The binder covered a mixed surface on a DNA-binding protein from Periweissella (possibly a single domain of it): a loop near the N-terminus, a hydrophobic patch bordered by acidic side chains, and the C-terminal tail.

Target sequence: MTEQRLADNQFPRLMNKRVLCDYLGVSAPIVDNLIKFDGLNAAAFTPSRNGGKTNTLFIKERVLEWELKVGL

Starting minibinder, 93 residues: SPLSPEEFVEVMRRLGASSEEVIAGVAFLAEAALARENPAAAETQEYRRGKVLAIYHFRKNPRHREVFRELRKRLEGVSAEELMRVLRRLEAQ

This is the structural model for those sequences.
Amino acid sequence: MTEQRLADNQFPRLMNKRVLCDYLGVSAPIVDNLIKFDGLNAAAFTPSRNGGKTNTLFIKERVLEWELKVGL
Amino acid sequence: SPLSPEEFVEVMRRLGASSEEVIAGVAFLAEAALARENPAAAETQEYRRGKVLAIYHFRKNPRHREVFRELRKRLEGVSAEELMRVLRRLEAQ
């Protein structure tokens, strides 16, 4: 099995956390920290299921905005 | 005044940057250099990991981030190949 790094436009507009880790190229613990402490939660959208963190989706356009906002 | 990757690493280490911060910074520089050398690849392949790691590891160190921003302009002439060599060496330590 060969995993190919996908171009930006090959990622879905709405990403679960597993897909987001692939999109950002980093591990889940790092993504969790970015969500909790570094503003990545602003890209999050949770459908109307109450309390379901496992259902949180990330909007790709907002993730890109987050990258630009936190800048280097 | 151009800067070598080794000088960059030394400056960051003297500031107290962690190994993770230095590795993330070099990874970001290497990715930026790859994108400059092959602009078509920048459109079809995402060079995002180094940048995200740098955001993550510099998050509590605004001084290190500020110095990194200043120094990276002086490294724009360094090839992706050289930056990747330095990165592999750092990761082996």

All structures and binding effects here were computed, and none was measured in an experiment.

Binder helix 3 made most of the starting interface, running from target Asp8 across Val26 and Ile30 to Asp38. Helices 2 and 4 met the target's terminal Leu72. Each design made substitutions in the baseline, the best binder up to that point.

## Design 1: positions 56 and 69

With leucine in place of both Tyr56 and Arg69, the binder ranked far lower. Tyr56 had rested against target Ile30, Asn33 and Leu34, while Arg69 had hydrogen-bonded to the backbone of target Gly71. No reliable complex emerged to show which loss mattered.

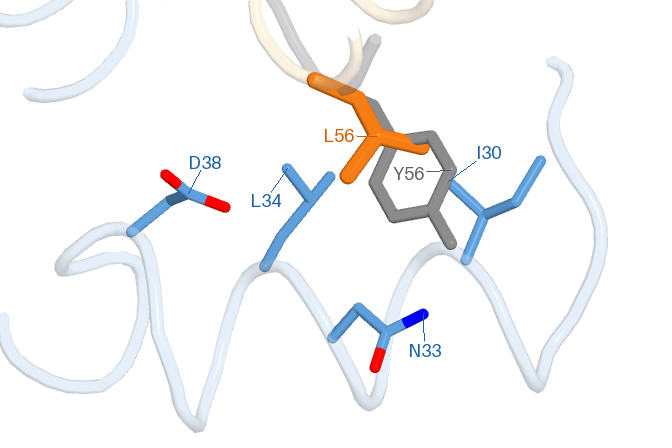
Leucine (orange) in place of binder Tyr56 (gray), with target Ile30, Asn33 and Leu34 (blue). Only one of the repeated predictions is pictured each time, with dashes for its possible hydrogen bonds; the description keeps to bonds found in a majority of the models.

## Design 2: positions 28 and 53

Methionine in place of Phe28 and tyrosine in place of Leu53 gave a design predicted to bind worse. Position 28 still touched target Leu72, but position 53 shifted from target Val26 to Ile30, perhaps because the ring fitted leucine's space poorly.

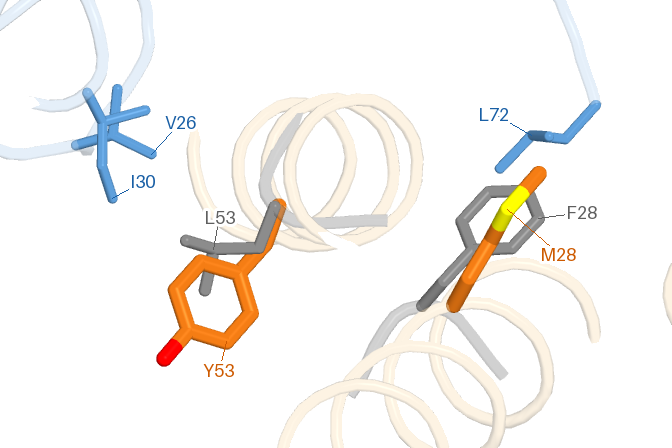
Binder Tyr53 and Met28 in place of leucine and phenylalanine, with target Val26, Ile30 and Leu72.

## Design 3: positions 56 and 59

Phenylalanine in place of Tyr56, with tyrosine in place of Arg59, was far inferior by the score. The pair removed the hydroxyl at 56 and the charge that had paired with target Asp38. Either could have contributed, as the binder could not be placed with confidence.

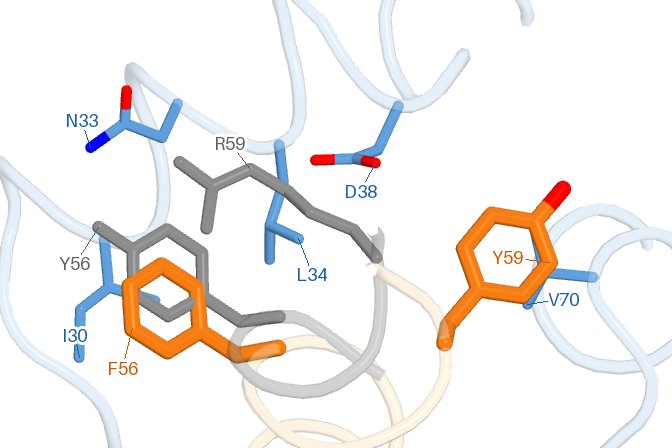
Binder Phe56 and Tyr59 in place of tyrosine and arginine, with target Ile30, Asn33 and Asp38.

## Design 4: position 55

Arginine in place of Ile55 ranked higher and became the baseline. Isoleucine had lain against target Trp66, Val70 and Leu72. Arginine gave up Leu72 but added a salt bridge to target Asp38 and hydrogen bonds to the backbones of Asp38 and Trp66. Its long stem probably preserved hydrophobic packing while its charged tip reached polar partners.

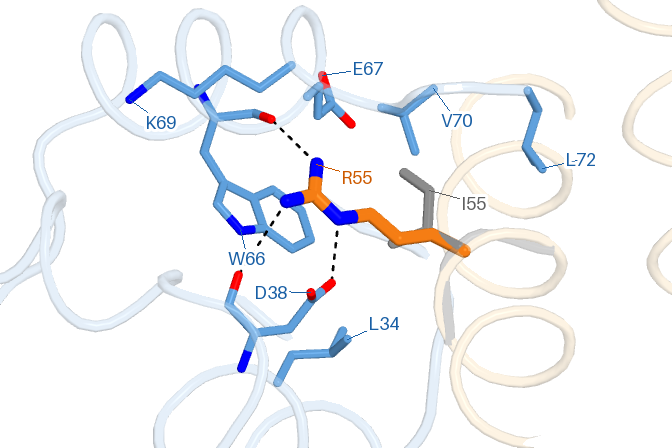
Arginine in place of binder Ile55, with target Asp38, Trp66 and Val70.

## Design 5: position 55

With glutamate in place of Arg55, the binder was predicted to bind far worse. No dependable structure resulted, but an acid replacing the partner of target Asp38 plausibly turned attraction into repulsion.

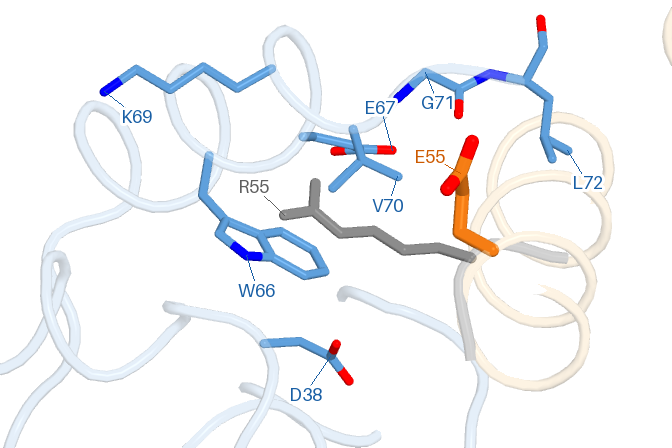
Glutamate in place of binder Arg55, with target Asp38, Trp66 and Glu67.

## Design 6: position 69

Leucine in place of Arg69, this time alone, ranked lower. Leucine still touched target Leu72, but its side chain could not hydrogen-bond to the Gly71 backbone. Packing against target Leu24 and Asp38 also diminished, and a new bond from binder Arg65 to the tail apparently did not compensate.

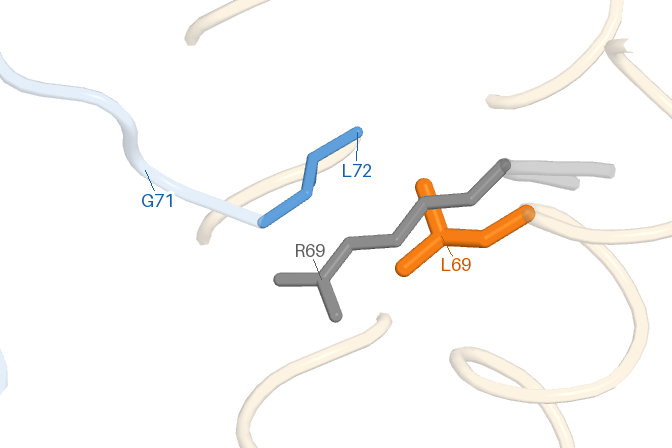
Leucine in place of binder Arg69, with target Gly71 and Leu72.

## Design 7: positions 44 and 55

Aspartate in place of Thr44, with isoleucine in place of Arg55, proved far inferior by the score. Position 44 lost its contact with target Arg5, and position 55 returned to purely hydrophobic packing. Undoing design 4 probably explained part of the drop.

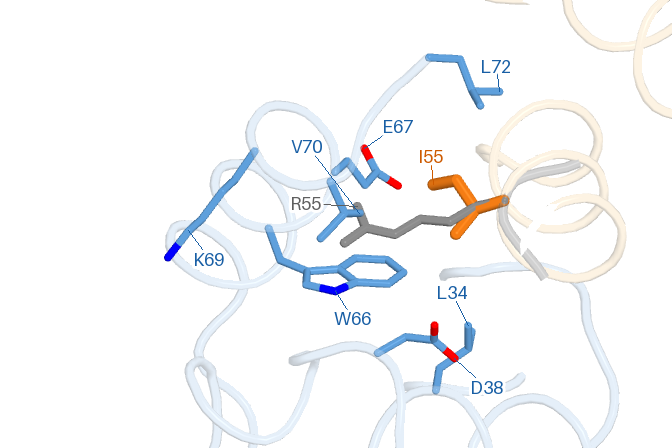
Isoleucine in place of binder Arg55, with target Asp38, Trp66 and Leu72.

## Design 8: positions 45, 52 and 55

Serine in place of Gln45, isoleucine in place of Val52 and glutamine in place of Arg55 together ranked far lower. Gln45 had hydrogen-bonded to the backbones of target Leu6 and Asp22, Val52 had touched target Leu24 and Val26, and Arg55 had paired with target Asp38. The new arrangement was too uncertain to interpret.

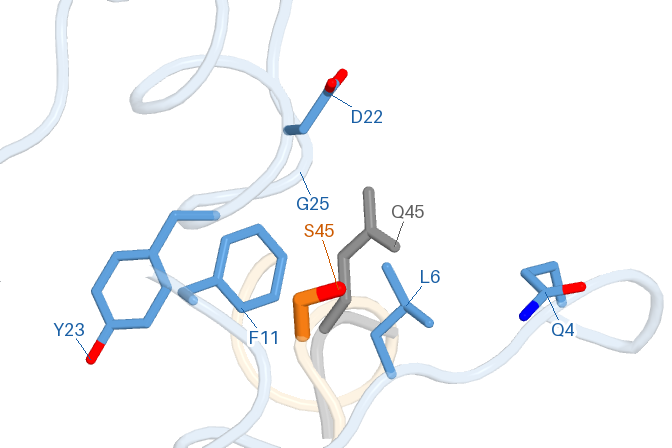
Serine in place of binder Gln45, with target Leu6, Asp22 and Gly25.

## Design 9: positions 44, 53 and 72

This design put serine in place of Thr44, phenylalanine in place of Leu53 and leucine in place of Arg72, and was predicted to bind far worse. The original residues had met target Arg5, Val26 and the Leu72 backbone, respectively. A ring at 53 again accompanied a decline, though no trustworthy complex showed why.

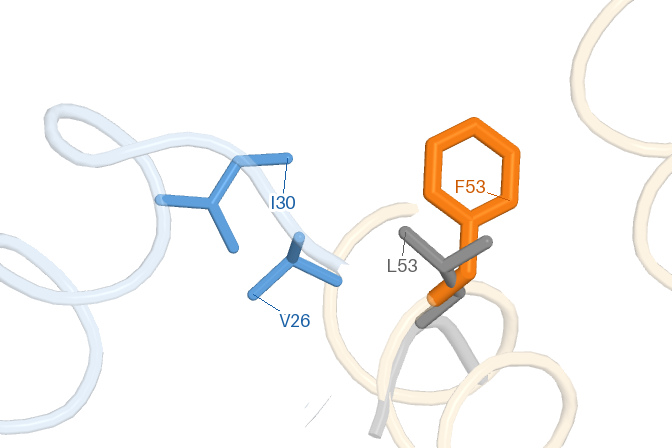
Phenylalanine in place of binder Leu53, with target Val26 and Ile30.

## Design 10: positions 43, 55 and 84

Histidine in place of both Glu43 and Arg55, with arginine in place of Met84, was superior by the score, and all three were carried forward. Glu43 had held a negative charge near target Asp8, whereas His43 formed a backbone-to-backbone hydrogen bond with it. His55 hydrogen-bonded to target Asp38, although binder Arg59 lost its salt bridge there. Position 84 lost contact with target Met1. Relieved repulsion may have helped, but no substitution was isolated.

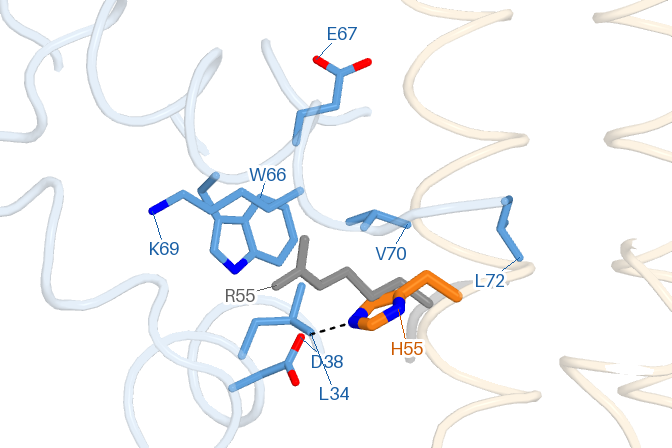
Histidine in place of binder Arg55, with target Asp38, Trp66 and Val70.

## Design 11: positions 56, 58 and 69

With proline in place of Tyr56, histidine in place of Phe58 and aspartate in place of Arg69, the design ranked far lower. Its placement was unresolved. Proline may have distorted helix 3, and aspartate could not donate arginine's hydrogen bond to target Gly71. Phe58 had only grazed target Leu72.

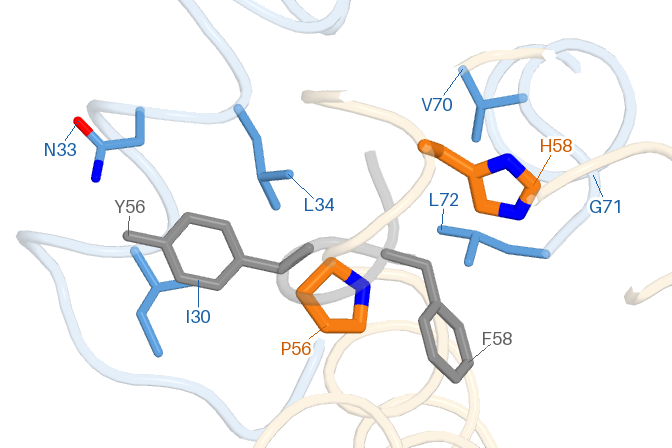
Binder Pro56 and His58 in place of tyrosine and phenylalanine, with target Ile30, Asn33 and Leu72.

## Design 12: positions 28, 31 and 51

Asparagine in place of both Phe28 and Glu31, plus histidine in place of Lys51, was predicted to bind far worse. Neither asparagine held a stable contact, while His51 kept the hydrogen bond to the backbone of target Glu67. Target Leu72 lost packing from binder positions 28 and 69, which may have left it too exposed.

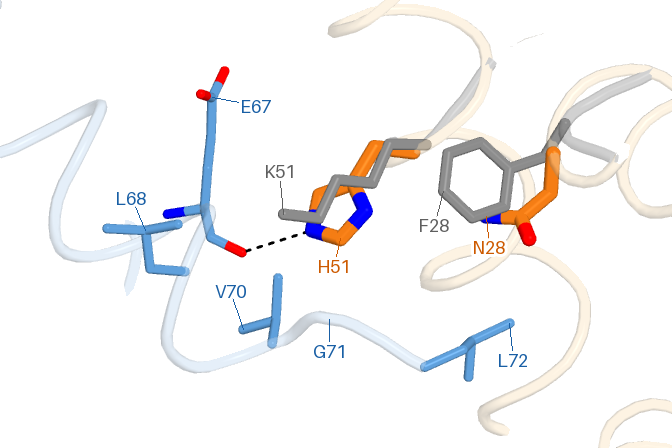
Binder His51 and Asn28 in place of lysine and phenylalanine, with target Glu67, Gly71 and Leu72.

## Design 13: positions 45, 48 and 52

Tryptophan in place of Gln45, lysine in place of Arg48 and tyrosine in place of Val52 made a design far inferior by the score. Arg48 had formed a salt bridge with target Asp8, and Val52 had nestled against target Val26 and Trp66. Without a credible complex, crowding by the new rings remained a guess.

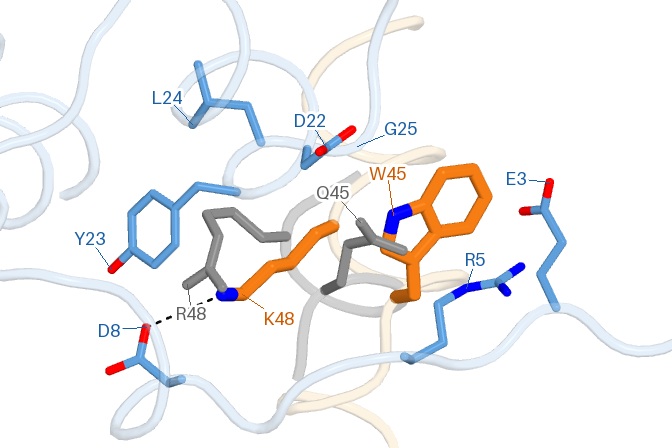
Binder Trp45 and Lys48 in place of glutamine and arginine, with target Asp8, Asp22 and Tyr23.

## Design 14: positions 28, 46 and 56

Isoleucine in place of Phe28, aspartate in place of Glu46 and leucine in place of Tyr56 ranked far lower. Ile28 only brushed target Leu72, Asp46 lost the salt bridge to target Arg5, and Leu56 met target Leu34 instead of Ile30 and Asn33. Each side chain was smaller, suggesting that reach mattered.

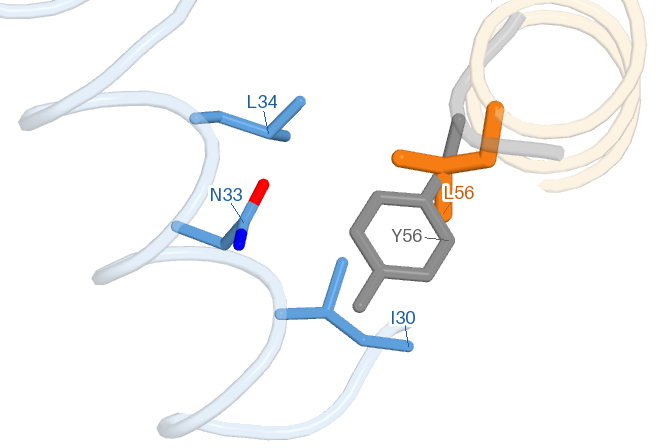
Leucine in place of binder Tyr56, with target Ile30, Asn33 and Leu34.

## Design 15: positions 45 and 69

With arginine in place of Gln45 and asparagine in place of Arg69, the binder was predicted to bind better and became the baseline. Where glutamine had bonded to the backbone of target Asp22, Arg45 formed a salt bridge with its side chain and also lay against target Leu6 and Phe11. Asn69 stopped touching target Leu72 but kept the Gly71 hydrogen bond. The new salt bridge was a plausible contributor, although neither substitution was tested alone.

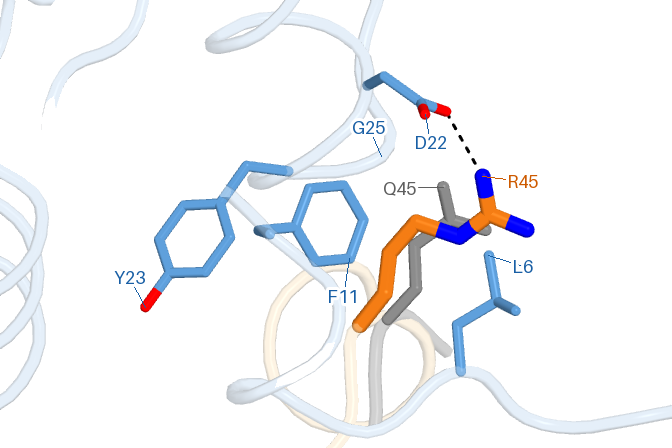
Arginine in place of binder Gln45, with target Leu6, Phe11 and Asp22.

## Design 16: positions 41 and 55

Tryptophan in place of Ala41, with leucine in place of His55, was far inferior by the score. Ala41 had scarcely reached target Arg5, and tryptophan found no lasting partner. Leu55 sat against target Trp66 and Val70 without histidine's hydrogen bonds, and binder His43 and Thr44 lost theirs to target Asp8 and Arg5. Losses in either region could have been responsible.

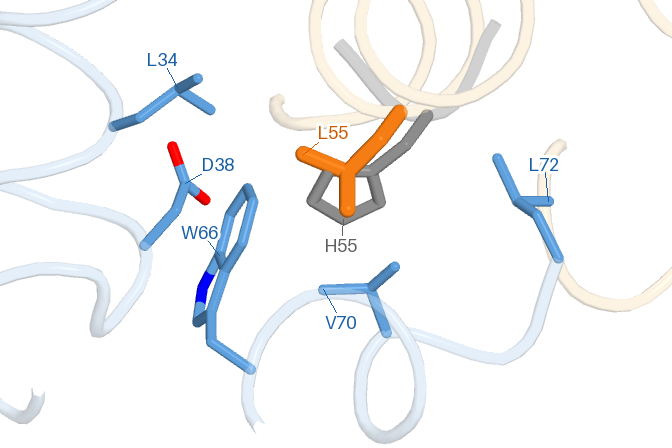
Leucine in place of binder His55, with target Asp38, Trp66 and Val70.

## What the predictions favored

Design 15 was the best overall and ranked far higher than the start, carrying His43, Arg45, His55, Asn69 and Arg84 in a confidently modelled complex.

Final sequence: SPLSPEEFVEVMRRLGASSEEVIAGVAFLAEAALARENPAAAHTREYRRGKVLAHYHFRKNPRHREVFNELRKRLEGVSAEELRRVLRRLEAQ

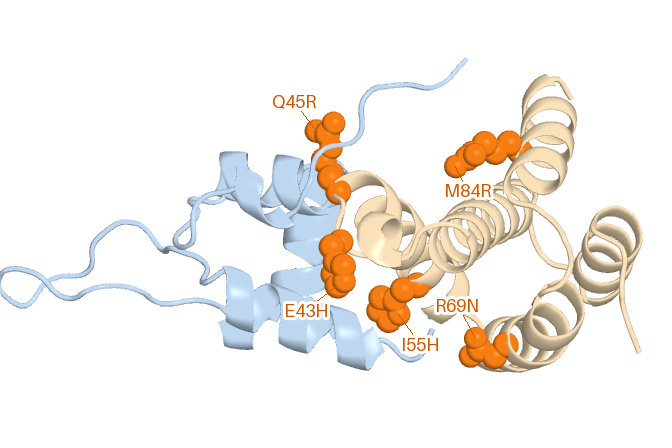
The final complex, with the target pale blue, the binder pale orange and side chains that differ from the start as orange spheres.

The predictions favored a binder whose helix 3 matched the target's acids with positive charges: Arg45 for target Asp22, Arg48 for Asp8 and Lys51 for Glu67. At position 55 they favored arginine or histidine, which engaged target Asp38 while still covering Val70. Single substitutions there placed arginine above isoleucine and far above glutamate, while glutamine and leucine appeared only in combinations that ranked far lower.

Over the hydrophobic patch, the preferred binders kept aliphatic Val52 and Leu53 beside aromatic Tyr56. At the target's tail, they kept Phe28 and Phe68 against target Leu72, and a hydrogen-bond donor at 69, arginine or asparagine, for the backbone of target Gly71.

The clearest things to avoid were an acid or a purely hydrophobic side chain at binder position 55, and leucine at 69. Less certainly, because these changes came in groups, the predictions also disfavored an acid at 43, rings at 52 or 53, and replacing Phe28 or Tyr56.